Biochemist: A tryptophan on a strand of the target, a DUF402 domain-containing protein from Actinomycetes, meets both CDR1 and CDR3 of our starting nanobody.

Target sequence: MGWTSGDTVLYRYGHLGEPRFVNTCRVLADDADGLALWIAPGSPQIESVLPDGRHLRSLPLAQRFEAQRVRRPTRWRGPGIVRLVPPDAEWSIWWFYAAEGGFEGWYGNLESPQVRWEADGLRGVDSADRALDVWILPDGTSSWKDEDEFAILTGRPGWWTAEQVPAIRAAGEHLRRLAAAGAAPFDGRFTDFRPDPSWPAPVLPEGWDRPHLATP

Starting nanobody: EVQLVESGGGLVRAGGSLRLSCAASLREKYDFGLRLGWFRQDPGKEREFVAAIGYVTGSKSYPDSVKGRFTISKDNARNAVYLQMNNLKPEDTAVYYCAVFHIGLKEGALLYYWGQGTQVTVSS

Structural biologist: That is the target's Trp135, numbering sequentially along each chain rather than by an antibody scheme. All structures and binding outcomes here are computed predictions, not assay results.

Biochemist: What does the nanobody mutation F32I do? Phe32, in CDR1, lies against the target's Phe96, Glu104, Gly105, Trp106 and Trp135.

Structural biologist: The predicted effect is positive, and this variant becomes the parent sequence. Ile32 keeps only the target's Phe96, Gly105 and Trp135. A compact hydrophobe may fit better, though the contacts don't explain the gain.

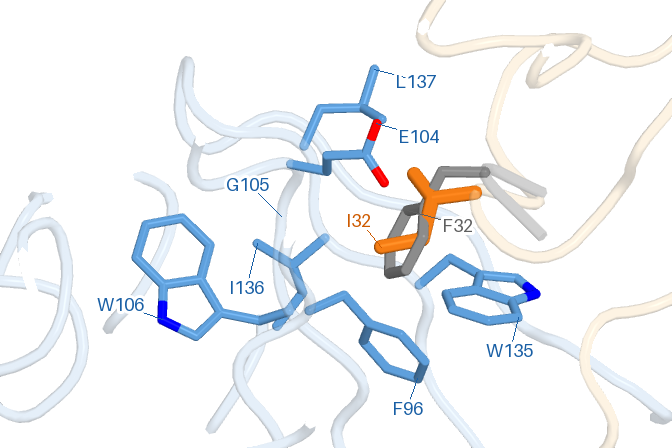
F32I near target Phe96 and Trp135, with the old side chain gray, the new one orange and target residues blue. Here and below, any dashes link polar atoms that lie close in one sampled model; only those that persist from model to model count as bonds in the text.

Biochemist: And Y30S? Tyr30, also in CDR1, covers the target's Leu137, Thr141, Ser142 and Ser143.

Structural biologist: Computed binding goes down sharply. Ser30 makes no lasting contact, probably being too short to replace the ring across those strands.

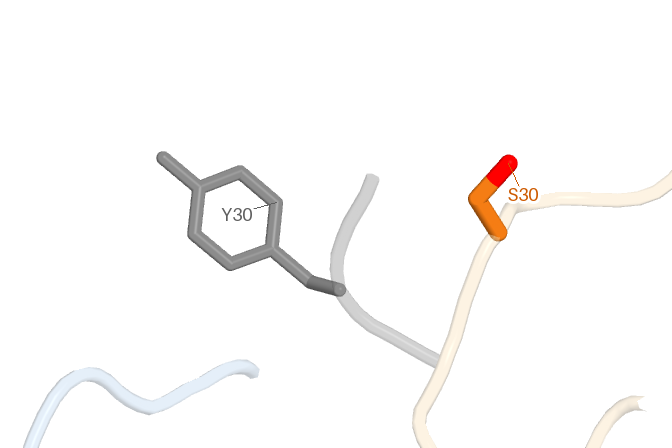
Y30S, with the old binder overlaid on the new pose and no target residue near enough to draw.

Biochemist: G104D, in CDR3? Gly104 only grazes the target's Trp76.

Structural biologist: It is predicted to be harmful. Asp104 forms a salt bridge with the target's Arg57, but the binder's Tyr30 loses most of its packing, which may outweigh the new pair.

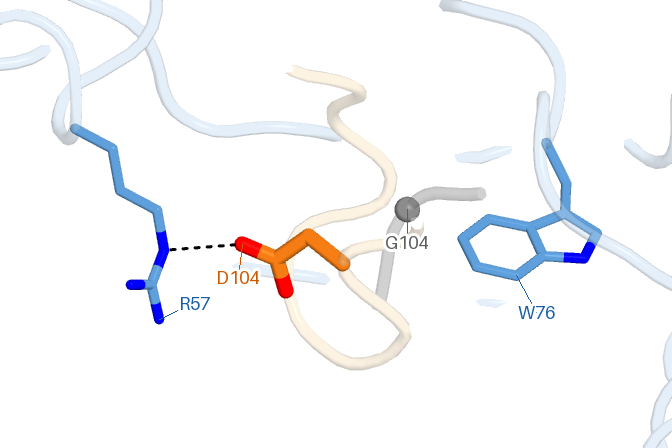
G104D beside target Arg57 and Trp76.

Biochemist: What about L111K, where the CDR3 leucine has no stable partner?

Structural biologist: It is predicted to be harmless but no improvement, so the parent sequence stays. Lys111 rests on the target's His55, apparently a peripheral contact worth little.

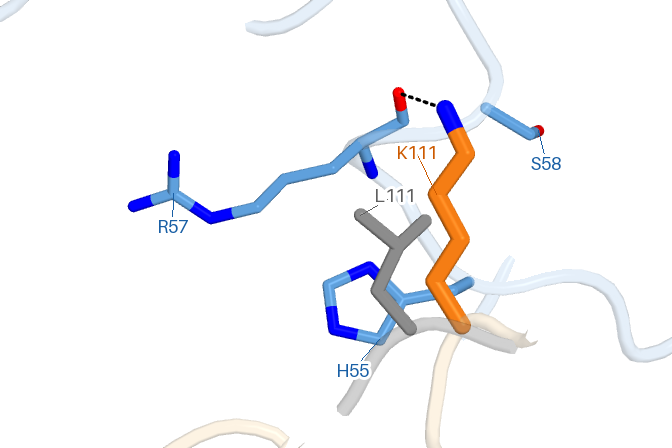
L111K near target His55, Arg57 and Ser58.

Biochemist: S59R with G108N? In CDR2, Ser59 hydrogen-bonds to the target's Glu104; in CDR3, Gly108 brushes the target's His55.

Structural biologist: The predicted effect is strongly negative. Arg59 bonds to the target's Phe103 backbone, and Asn108 leans on its Arg57. The binder's Ser59 and Thr57 hydrogen bonds to Glu104 are both gone, a plausible cost.

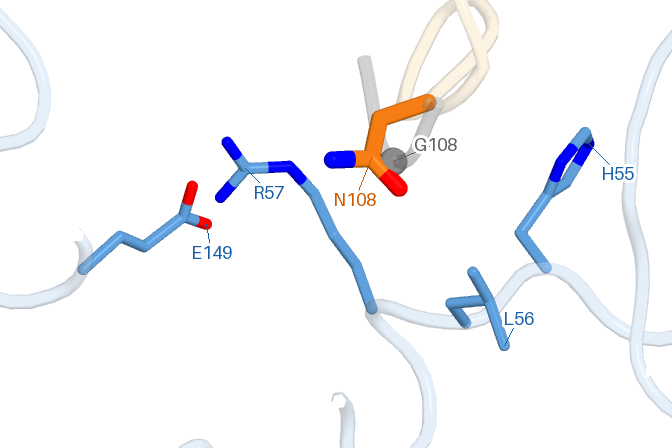
G108N near target His55, Leu56 and Arg57.

Biochemist: G33N with S61E? Gly33 in CDR1 and Ser61 in CDR2 just reach the target's Trp135 and Ala99, respectively.

Structural biologist: Computed binding goes up, and both enter the parent sequence. Asn33 packs against Trp135 and the binder's Tyr30 regains that ring, while Glu61 has no steady partner. Better coverage of the tryptophan may help, but neither mutation is isolated.

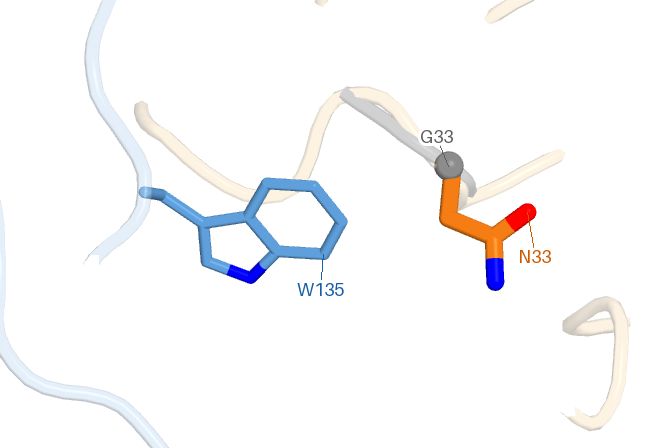
G33N beside target Trp135.

Biochemist: Suppose N33G removes that asparagine from Trp135, alongside L105P. Leu105, in CDR3, sits among the target's Trp76, Trp94, Phe96, Tyr107 and Trp135.

Structural biologist: The pair is predicted to be harmful. Pro105 loses Trp76, and the binder's Gly33 and Tyr30 largely release Trp135. Thinner aromatic packing is a likely cause, through either mutation.

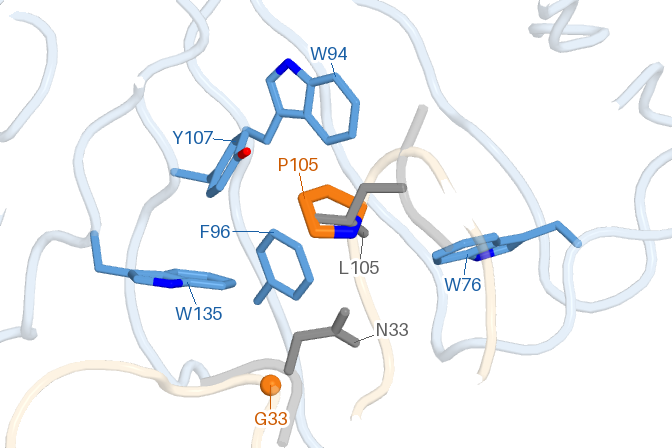
L105P and N33G with target Trp76, Trp94, Phe96, Tyr107 and Trp135.

Biochemist: How do S59R and G108N fare on this parent sequence? Ser59 still bonds to the target's Glu104, while Gly108 skims its Phe21 and Glu47.

Structural biologist: Computed binding goes down steeply. Asn108 meets the target's Trp76, and Arg59 makes a salt bridge with Glu104. The binder's Thr57 again loses its hydrogen bond there, perhaps crowded by arginine.

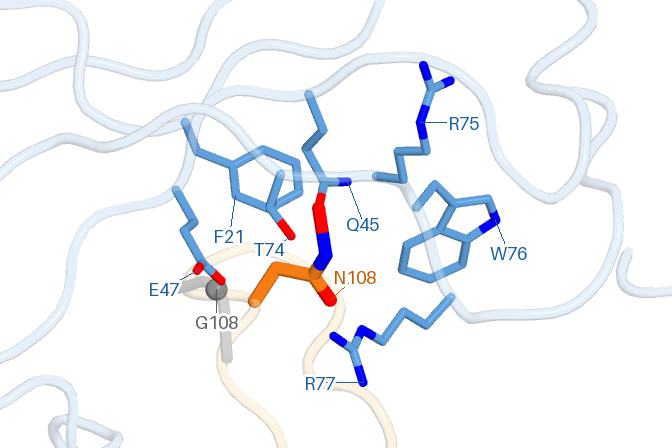
G108N near target Phe21, Glu47 and Trp76.

Biochemist: And S59R, replacing that same hydrogen-bonding serine, with E28N? Glu28, in CDR1, has no regular contact.

Structural biologist: The predicted effect is negative and large. Asn28 hardly reaches the target's Trp135. Arg59 pairs with the target's Glu104, again apparently at the expense of the binder's Thr57 bond.

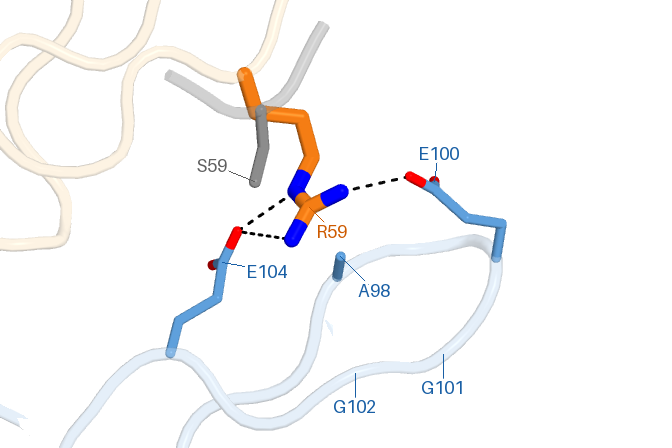
S59R near target Ala98, Glu100 and Glu104.

Biochemist: Y30A with L111I? Tyr30 now spans the target's Trp135, Leu137 and Thr141 through Ser143, and Leu111 touches its His55.

Structural biologist: This is predicted to be very harmful, leaving no reliable pose to inspect. I suspect the missing ring, given Y30S, although L111I may contribute.

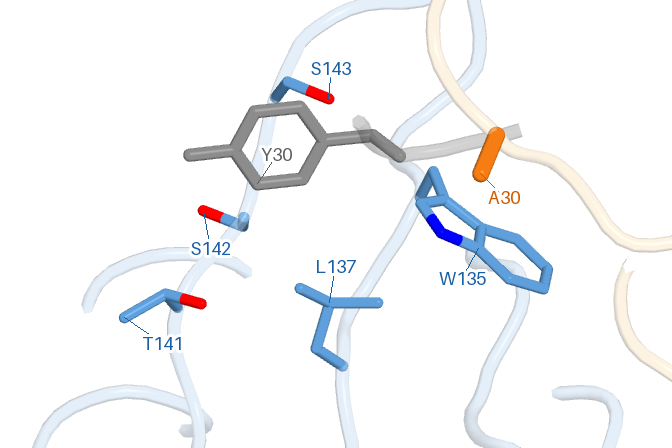
Y30A with target Trp135, Leu137 and Thr141 through Ser143.

Biochemist: L105I with G108D? Leu105 fills the target's aromatic cluster, and Gly108 lightly touches its Phe21 and Glu47.

Structural biologist: Computed binding goes down. Ile105 retains only the target's Trp135, and the Asp108 backbone bonds to its His55. Branching near the backbone may keep isoleucine out of the cluster, though the aspartate could also matter.

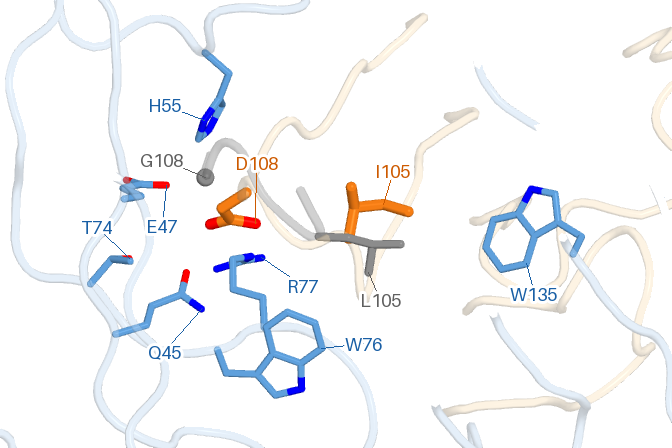
L105I and G108D with target Glu47, His55, Trp76 and Trp135.

Biochemist: What if A109E joins S59R and G108N? Ser59 and Gly108 start as before; Ala109, in CDR3, touches the target's His55 and bonds through its backbone to the target's Glu47.

Structural biologist: The predicted effect is strongly negative. The pose shifts, and Glu109 pairs with the target's Lys145 but lies near its Asp133 and Asp146, possibly a repulsive setting. Arg59 bridges to the target's Glu100 and Glu104, yet the binder's Thr57 bond disappears.

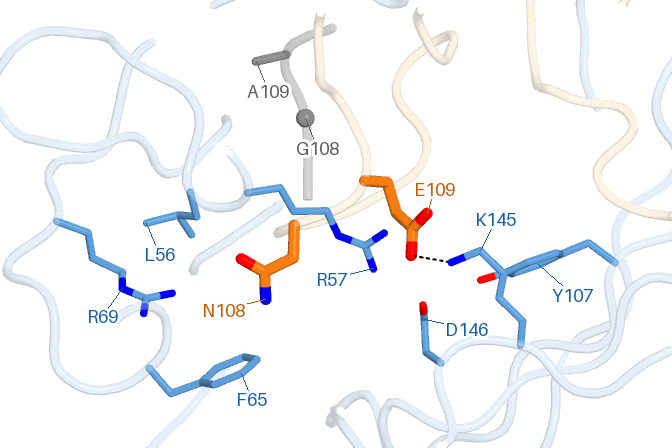
A109E and G108N near target Arg57, Lys145 and Asp146, with the old binder overlaid on the new pose.

Biochemist: And S59R alone, giving up the serine's bond to the target's Glu104?

Structural biologist: It is predicted to be harmful, though less than the combinations. The salt bridge forms and the binder's Thr57 bond breaks, suggesting that this carboxylate prefers small hydroxyl partners to a bulky opposite charge.

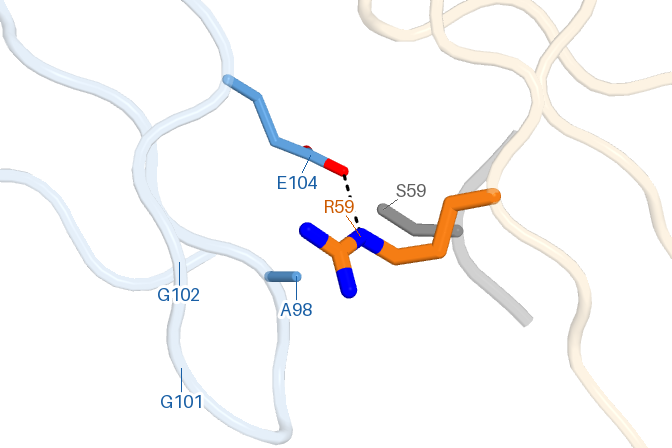
S59R beside target Ala98 and Glu104.

Biochemist: K106S with E107T, in CDR3? Lys106 packs on the target's Tyr13 and Trp94, hydrogen-bonds to its Tyr107 and Asn109, and pairs with its Asp129 and Asp133. Glu107 contacts the target's Ser48 and His55.

Structural biologist: Computed binding goes down drastically, and no trustworthy pose emerges. Serine offers neither lysine's reach nor its charge, a likely explanation, but E107T cannot be cleared.

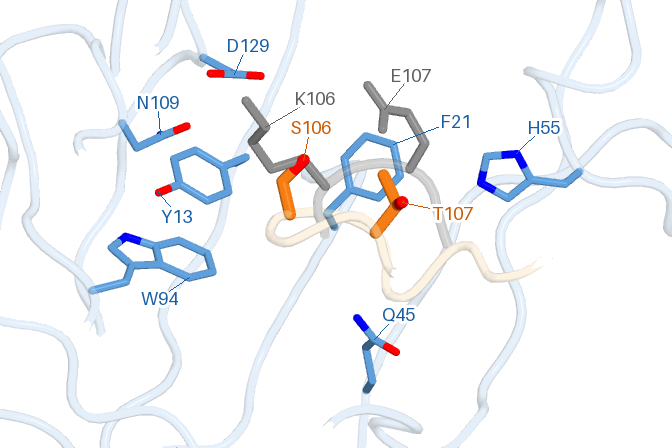
K106S and E107T with target His55, Trp94, Asn109 and Asp129.

Biochemist: E61R, G104N and A109E together? Glu61 lacks a steady contact, Gly104 grazes the target's Phe21, His55 and Trp76, and Ala109 holds its Glu47 and His55.

Structural biologist: This variant is predicted to be severely harmful. Its placement is too uncertain for contacts to explain why.

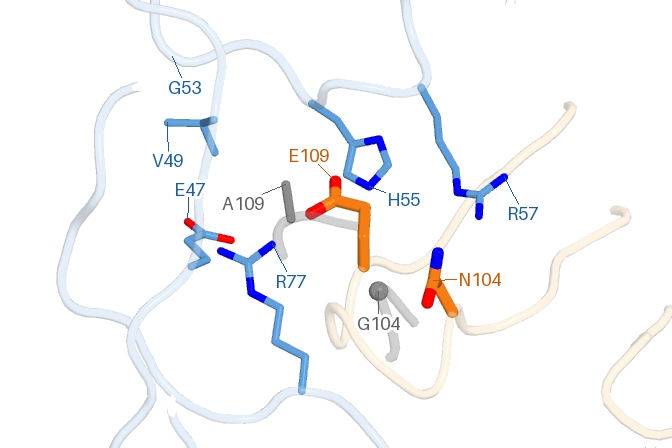
A109E and G104N near target Glu47, His55 and Arg57.

Biochemist: And G104N, G108N and A109E? Both glycines make only glancing contacts, and Ala109 again starts at the target's Glu47 and His55.

Structural biologist: The combination is predicted to be helpful and becomes the parent sequence. Asn104 packs on the target's Arg57, and Glu109 on its His55. Asn108 nestles against the target's Phe21 and Trp76, hydrogen-bonding to its Gln45, Glu47 and the backbone of Arg75 and Arg77. An amide both donates and accepts, so this network may explain the gain. Context seems to matter, since each mutation also appears in a poorer variant, G108N always beside S59R.

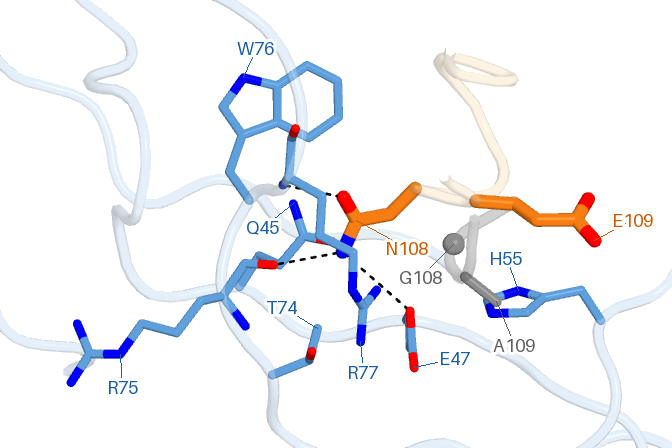
G108N and A109E with target Gln45, Glu47, His55 and Arg75 through Arg77.

Biochemist: E61M with I103K? Glu61 now touches the target's Ala99, and Ile103, in CDR3, lies along its Trp76, Arg77 and Gly78.

Structural biologist: The predicted effect is heavily negative, with no dependable pose. Lysine may be unwelcome beside Arg77, but losing Glu61 could matter too, as it might with E61R.

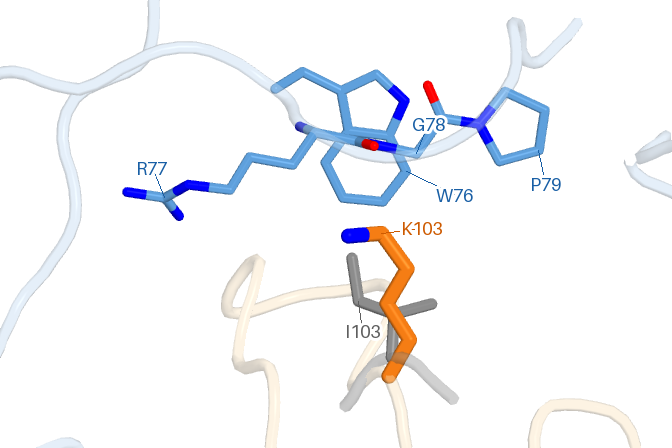
I103K with target Trp76, Arg77, Gly78 and Pro79.

Biochemist: Which design comes out best overall?

Structural biologist: The one carrying F32I, G33N, S61E, G104N, G108N and A109E. Its computed binding is far better than the starting nanobody's, with a confidently modelled interface.

Its sequence is: EVQLVESGGGLVRAGGSLRLSCAASLREKYDINLRLGWFRQDPGKEREFVAAIGYVTGSKEYPDSVKGRFTISKDNARNAVYLQMNNLKPEDTAVYYCAVFHINLKENELLYYWGQGTQVTVSS

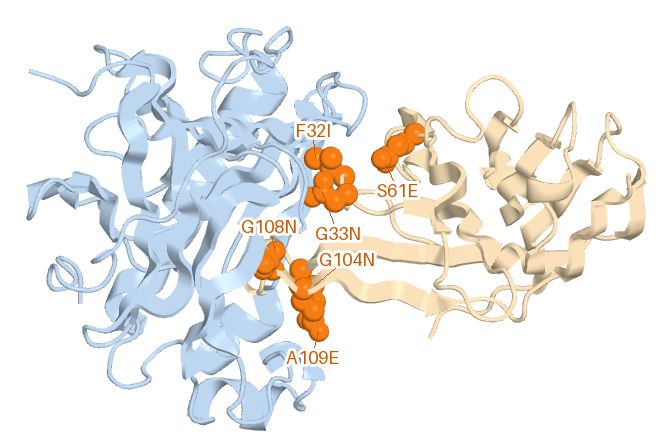
The final complex, with the target pale blue, the binder pale orange and side chains that differ from the start as orange spheres.

Biochemist: So what does this target want from a binder?

Structural biologist: The predictions favor hydrophobic coverage of its strands: the binder's Tyr30 ring across Trp135 and Leu137, a compact Ile32 against Phe96, and Leu105 in the aromatic cluster. Around that core they favor the binder's small hydroxyls, Thr57 and Ser59, at the target's Glu104, and a long positive Lys106 at its Asp129 and Asp133. Alongside Asn104 and Glu109, the binder's Asn108 suits the target's Gln45 and Glu47.

In the binder, they argue against shrinking Tyr30, or placing arginine at 59 or aspartate at 104, where new salt bridges come with lost contacts elsewhere. Replacing Glu61, Ile103, Leu105 or Lys106 also looks risky, though that evidence comes only from combined mutations.